# Editing a minibinder against a Pseudonocardia SRPBCC protein

The target was an SRPBCC family protein from Pseudonocardia.

Target sequence: MDEASVTIAAAPDKVWATVTDITNMGKWSPSNTGGKWTKGASGPAPGAHFAAWNKKGVARWVTHCEVIECEEPSKFAFQVAENHMQWGWKIAATDDGGTELTQWRHRTAMPALPIRMFVKMLWGGIDQLDANMVDGMRDTLNAIKRDLEATPASA

Starting binder: NEEEEIEKEMDEVGDVGKELVQAIEKKDKEAIKRALKQLKGFNKKILLEMIKMSRGVFREALKILKEQ

Here is the predicted structure of the unmutated complex.
Amino acid sequence: MDEASVTIAAAPDKVWATVTDITNMGKWSPSNTGGKWTKGASGPAPGAHFAAWNKKGVARWVTHCEVIECEEPSKFAFQVAENHMQWGWKIAATDDGGTELTQWRHRTAMPALPIRMFVKMLWGGIDQLDANMVDGMRDTLNAIKRDLEATPASA
Amino acid sequence: NEEEEIEKEMDEVGDVGKELVQAIEKKDKEAIKRALKQLKGFNKKILLEMIKMSRGVFREALKILKEQ
């Protein structure tokens, strides 16, 4: 399991709204270009499904995701069918009215051979993919922090 | 055994695919041609799996080769 955290000068409910909006993950995720709730879902809920659109260089692909934790405003997590990755968020209030936001990732099984071939093509292998994703977690957290701290709390 | 040979070949196809992606990023037509030629030498079922998952990569490779 890989984990990273940042402190954000924004209320937990604002952070929740940002990290659970899978349609706008491209604002802060380097590999995402969008997403859509699927199979009748319209937002974050236990068991809700969504599709995520991904990019790396010239490569584009879709992943299919299912929400596995959804405890507003403190926990949101989903699993990715194609590569057996779980991604999650922990949101904790700080004493000053801000938030400690944690992102974590966990692979529950090695991907099937065709997926491993694809990973080798784009990243050079599973280990290189993991290193790239861990590096990207800090960038993601910092992008969320910048976005939320640049938007003053009006209410 | 046969499963081990398939895994090894998929690993090699992945390596050549990586060379193809790098060649595309550099717009290196000769490197693209070399990588595509190598890929054609592998098992056709395995190559088709790579193409299905990465059609955009192969489309971009062909686009670059057509450019003057």

All structures and binding effects here were computed, not measured, so read them as predictions.

## The strand edge and helix 2

The first variant changed binder glycine 56, which grazed target Val58, to serine. The prediction: a better binder. Ser56 lay against target Arg60 and hydrogen-bonded to its backbone, probably anchoring helix 4 to that strand. Binder Met53 also picked up target Ile115. This became the baseline.

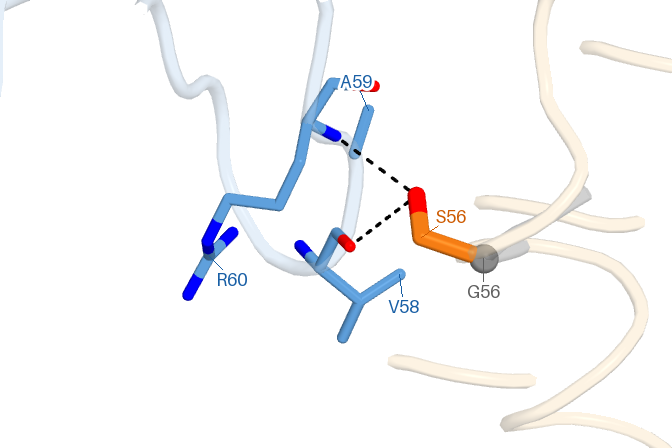
Glycine 56 to serine near target Val58, Ala59 and Arg60, with the old residue gray, the new orange and the target blue. Here and below, any dashes link polar atoms that lie close in one sampled model; the discussion ignores those that don't recur across predictions.

Next came lysine 37 to serine, at a helix 2 position with no lasting target contact. Modeling suggested that the binder retained its affinity. Ser37 also stayed clear of the target, which likely explained the indifference, and the baseline stood.

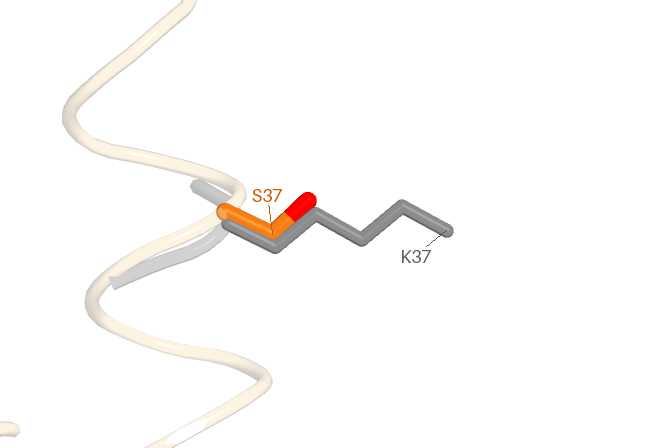
Lysine 37 to serine, with no target residue close enough to draw.

## Along the target helix

One variant combined aspartate 11 to asparagine, isoleucine 24 to lysine and glutamate 49 to lysine. Asp11 had formed a salt bridge with target Lys120, Ile24 had touched target Val58, and Glu49 had skimmed target Pro114 and Met117. The edits were predicted to leave the binder holding on far less tightly. No reliable pose emerged, so contacts could not explain the loss.

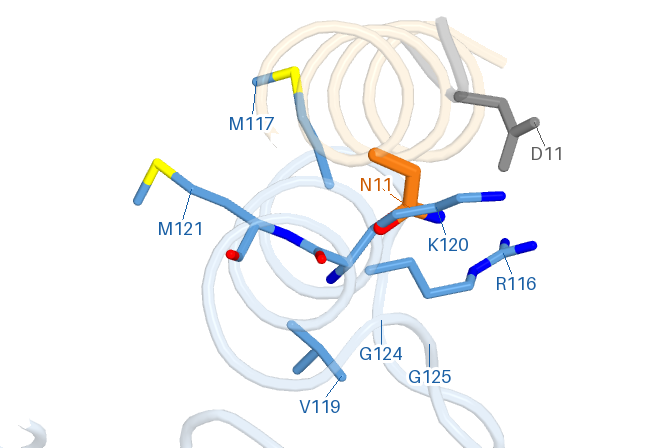
Aspartate 11 to asparagine, overlaid on the earlier pose near target Arg116, Met117 and Lys120.

Another changed glutamate 7 to tryptophan, valine 21 to asparagine and methionine 53 to tryptophan. On the target, Glu7 had touched Leu113 and paired with Arg116, Val21 had met Met121, and Met53 had covered Pro114, Ile115 and Phe118. Once these edits were introduced, the modeled interaction weakened sharply. Trp7 lay on target Leu113 and Arg116 without a salt bridge, Asn21 hydrogen-bonded to the target's Met121 backbone, and Trp53 traded target Pro114 for Glu82. Extra bulk or polarity on this greasy surface may have been responsible.

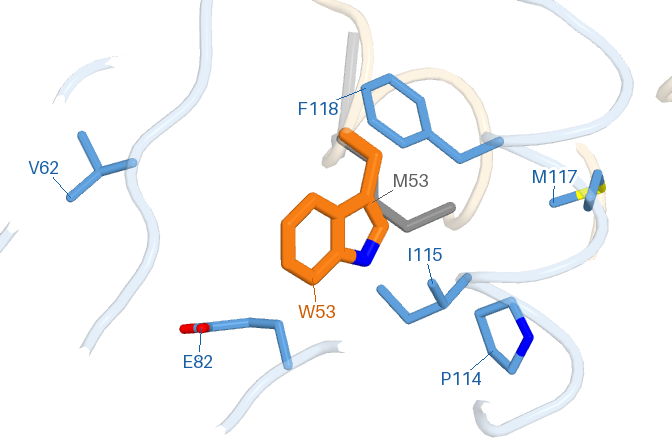
Methionine 53 to tryptophan near target Glu82, Pro114, Ile115 and Phe118.

Aspartate 11 to asparagine was then tried alone, neutralizing the partner of target Lys120. Its predicted affinity roughly equaled the baseline's, and it was not kept. Asn11 only brushed the lysine. The salt bridge therefore seemed dispensable, pointing to the two new lysines as likelier causes of the earlier loss.

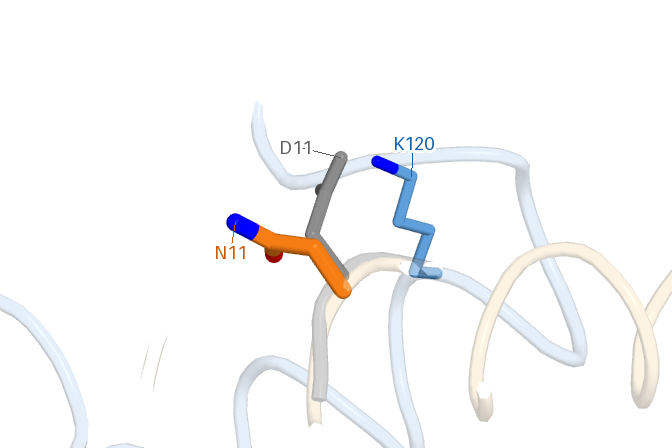
Aspartate 11 to asparagine beside target Lys120.

## Between the target's loop and helix

Binder valine 57, which rested on target Ala59, was changed to tyrosine. With this edit, the target was expected to be held more weakly. Tyr57 reached target Val58, Ala59, Met121 and Leu122 and hydrogen-bonded to the Lys56 backbone. However, binder Ser56 lost its hydrogen bond, while binder Ile24 and Ser54 lost target Val58 and Phe118, respectively. The ring probably made room by displacing its neighbors.

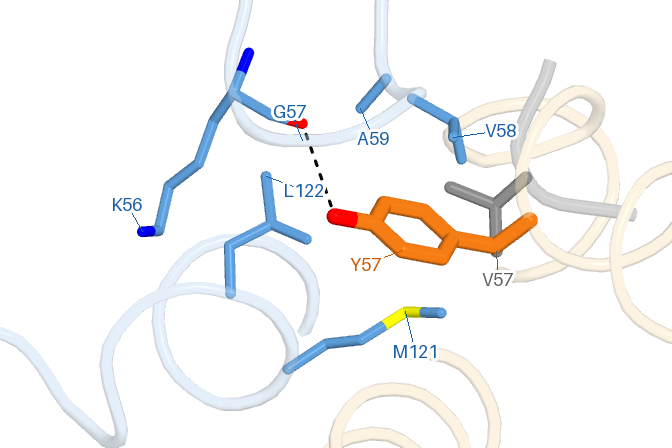
Valine 57 to tyrosine among target Lys56, Val58, Ala59, Met121 and Leu122.

Glycine 17 to arginine altered a spot that lightly touched target Met121. The computed result: a far worse binder. The complex could not be placed reliably, so crowding by the long, charged side chain remained only a guess.

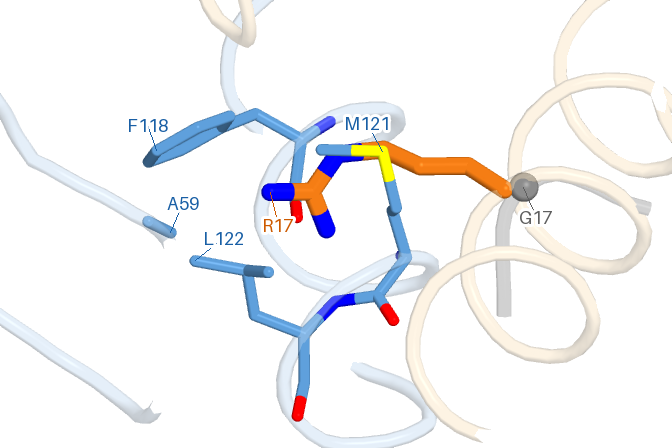
Glycine 17 to arginine, overlaid on the earlier pose near target Ala59, Phe118, Met121 and Leu122.

## The two ends of the target helix

The next edits were methionine 10 to tyrosine, valine 21 to tyrosine and glutamate 49 to leucine. Met10 had covered target Leu113, Pro114 and Met117, Val21 had touched target Met121, and Glu49 had grazed target Pro114 and Met117. Modeling suggested that the binder gained affinity. Tyr10 kept the same partners, Leu49 settled on target Pro114, and Tyr21 reached target Leu122 and Lys56, hydrogen-bonding to the latter's backbone. Fuller packing at both ends of the helix plausibly helped, though no single edit could be credited. All three joined Ser56 in the baseline.

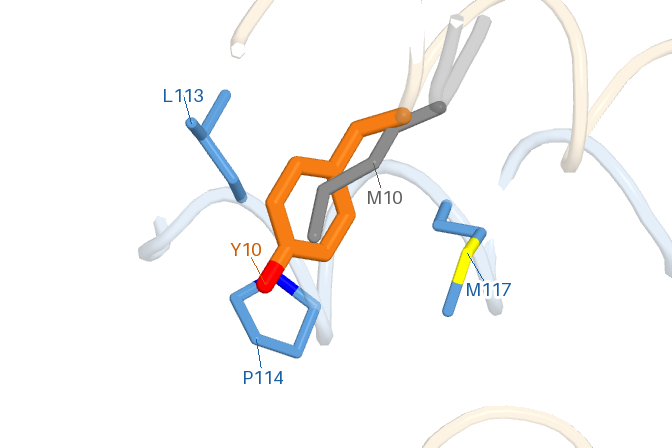
Methionine 10 to tyrosine beside target Leu113, Pro114 and Met117.

Lysine 18 to arginine came with tyrosine 21 to valine and serine 54 to arginine. On the target, Lys18 had touched Met121 and Gly124, Tyr21 had held Lys56 and Leu122, and Ser54 had met Phe118 and Met121. By prediction, this left the binder attached less tightly. Arg18 added target Trp123 and a hydrogen bond to the Leu122 backbone, Arg54 swapped target Met121 for Trp61, and Val21 reached only target Met121. Losing the tyrosine's contacts may have outweighed the additions, although Arg54 could also have been costly.

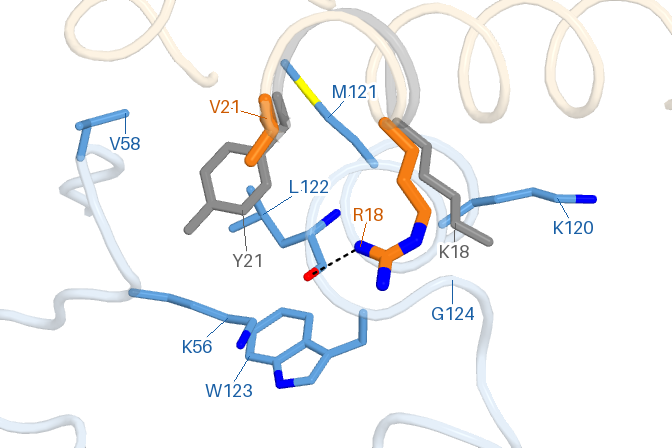
Lysine 18 to arginine and tyrosine 21 to valine near target Lys56, Met121, Leu122 and Trp123.

Then came tyrosine 10 to arginine, aspartate 11 to glutamate and methionine 53 to leucine. Tyr10 and Met53 had shared target Pro114 and its hydrophobic surroundings, while Asp11 had paired with target Lys120. With these edits in place, the computed interaction weakened greatly. Glu11 kept the salt bridge, but Arg10 lost target Pro114, Leu53 lost target Ile115, and binder Ile46 left target Met117. A charge at position 10 probably suited that nonpolar patch poorly.

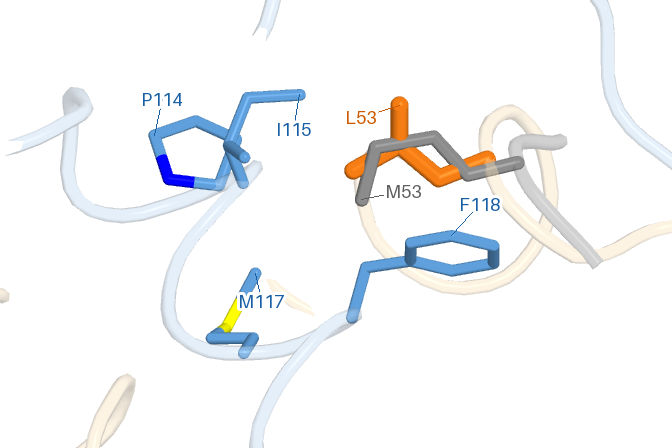
Methionine 53 to leucine near target Pro114, Ile115 and Phe118.

## Binder helix 4

Serine 56 to glutamine replaced a residue that lay on target Arg60 and by now hydrogen-bonded to both the Val58 and Arg60 backbones. The predicted affinity about matched that of the baseline, which kept serine. Gln56 still touched target Arg60 but made neither bond, while binder Val57 gained target Val58. Packing may have compensated for the missing bonds.

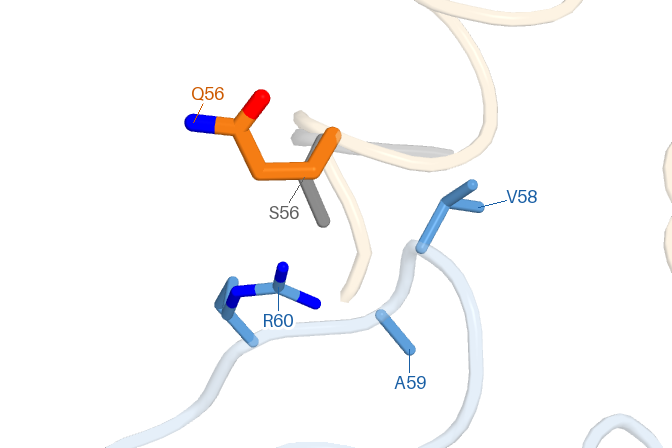
Serine 56 to glutamine beside target Val58, Ala59 and Arg60.

Another variant carried glutamate 7 to isoleucine, valine 57 to lysine and glutamate 60 to lysine. On the target, Glu7 had engaged Leu113 and Arg116, Val57 had touched Ala59 and Met121, and Glu60 had leaned on Val58. Were these adopted, the target would be held far more weakly, according to the model. Ile7 kept only target Leu113, Lys57 shifted to target Val58, and Lys60 scarcely reached it. Binder Tyr21 lost its hydrogen bond, and binder Ile46 and Ser54 lost packing. A long, charged residue in the valine's hydrophobic niche seemed the likeliest cause.

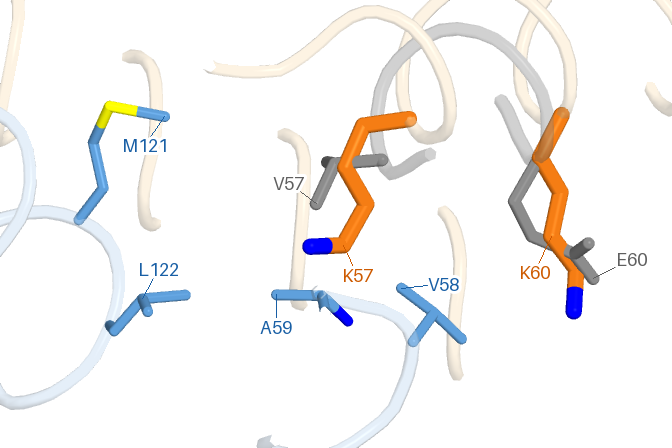
Valine 57 to lysine and glutamate 60 to lysine near target Val58, Ala59 and Met121.

## Around target Leu113 and Pro114

Tyrosine 10 to isoleucine was combined with aspartate 11 to glutamate and leucine 49 to phenylalanine. Tyr10 and Leu49 had both touched target Pro114, and Asp11 had bridged to target Lys120. The prediction: a much worse binder. Glu11 and Phe49 kept those partners, but Ile10 and binder Met53 both lost target Pro114, and binder Glu7 lost its salt bridge. A shorter residue at 10 and a bulkier one at 49 may have upset the fit around the proline.

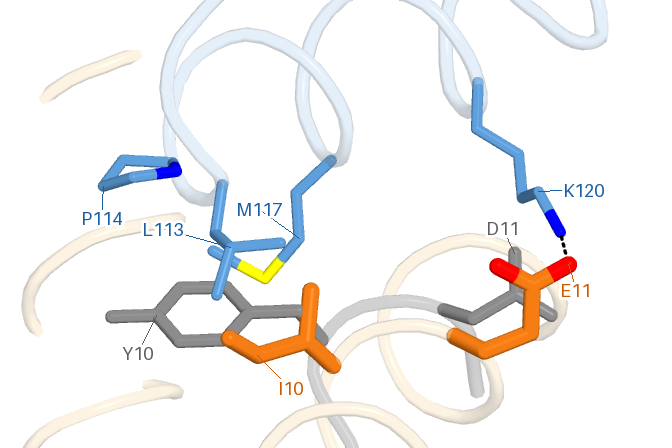
Tyrosine 10 to isoleucine and aspartate 11 to glutamate near target Leu113, Pro114, Met117 and Lys120.

Glutamate 7 to aspartate shortened the side chain that touched target Leu113 and paired with Arg116. Modeling suggested that affinity was retained, and the baseline stayed. Asp7 kept the leucine contact without the salt bridge, which probably contributed little, as is common for charge pairs exposed to water.

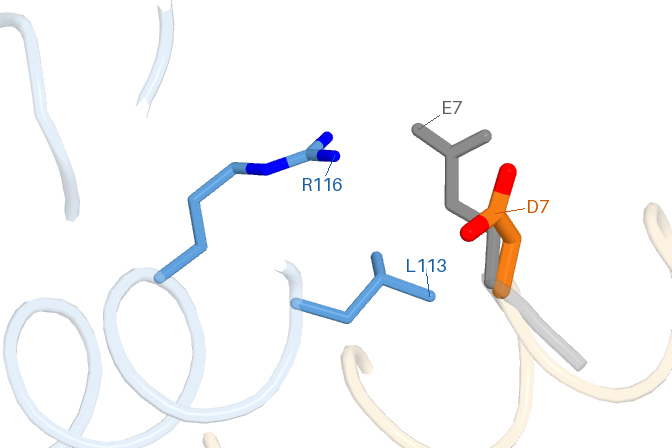
Glutamate 7 to aspartate beside target Leu113 and Arg116.

## Around target Met121

Lysine 18 to tyrosine, isoleucine 46 to tyrosine and glutamate 60 to isoleucine came together. Lys18 had touched target Met121 and Gly124, Ile46 target Met117, and Glu60 target Val58. The variant was predicted to bind about as tightly and was not carried forward. Tyr18 added target Trp123, Tyr46 only grazed target Met117, and Ile60 stayed on target Val58. Binder Tyr21 and Ser54 also changed partners somewhat, so gains and losses may have canceled.

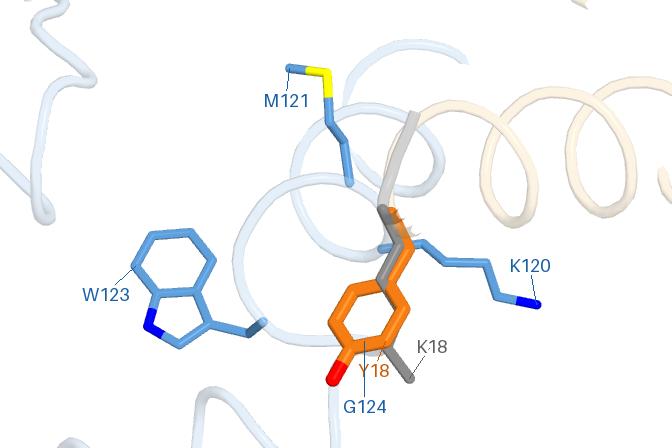
Lysine 18 to tyrosine near target Met121, Trp123 and Gly124.

Valine 57 to phenylalanine enlarged the residue lying against target Ala59 and Met121. Once it was introduced, the modeled interaction weakened. Phe57 added target Val58 and Leu122, and binder Tyr21 and Glu25 also reached Val58. Yet binder Ile46 and Ser54 lost their hold on the target helix. As with tyrosine here, the ring apparently gained local contacts at the expense of the wider fit.

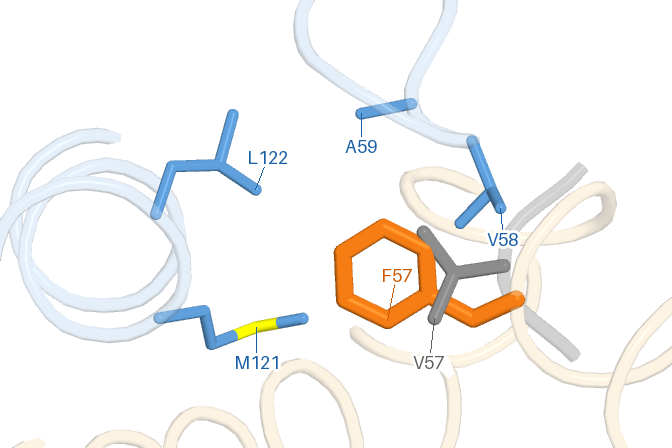
Valine 57 to phenylalanine among target Val58, Ala59, Met121 and Leu122.

Glutamate 7 to alanine accompanied lysine 18 to arginine and methionine 53 to leucine. On the target, Glu7 had engaged Leu113 and Arg116, Lys18 had met Met121 and Gly124, and Met53 had covered Pro114, Ile115 and Phe118. The computed affinity was level with that of the baseline, which remained in place. Ala7 lost the salt bridge and Leu53 lost target Ile115, while Arg18 gained target Trp123 and hydrogen bonds to the Met121 and Leu122 backbones. Leucine thus seemed tolerable at 53, unless the arginine masked its cost.

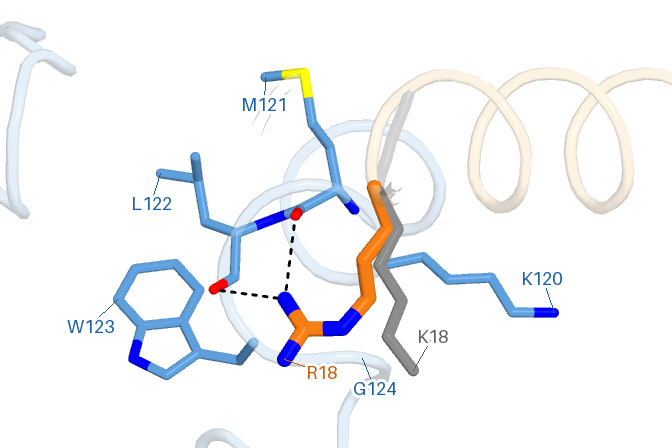
Lysine 18 to arginine near target Met121, Leu122, Trp123 and Gly124.

## The whole interface

The best design carried glycine 56 to serine, methionine 10 to tyrosine, valine 21 to tyrosine and glutamate 49 to leucine, and was predicted to bind far better than the start.

Final binder: NEEEEIEKEYDEVGDVGKELYQAIEKKDKEAIKRALKQLKGFNKKILLLMIKMSRSVFREALKILKEQ

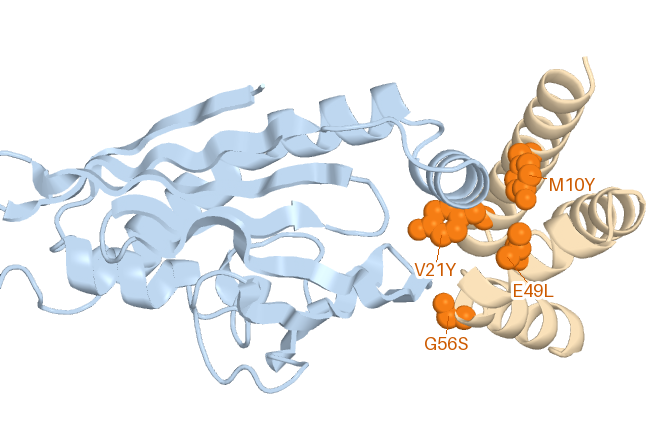
The final complex, with the target pale blue, the binder pale orange and the changed side chains as orange spheres.

The predictions favored broad nonpolar coverage of the target helix, with binder Tyr10, Leu49 and Met53 around target Pro114, and binder Val13, Ile46 and Met50 on target Met117. Beside that helix, they favored a tyrosine at binder position 21 reaching the target's Lys56 backbone, serine or glutamine at 56 against target Arg60, and a compact valine at 57. The support for Tyr10, Tyr21 and Leu49 came only from grouped edits.

The salt bridges from binder positions 7 and 11 each appeared expendable. The models disfavored aromatic rings at 57, arginine at 17 and, less certainly, positive charges at 10, 24, 49 or 57. Extra contacts brought no predicted benefit when they came with looser packing along the target helix.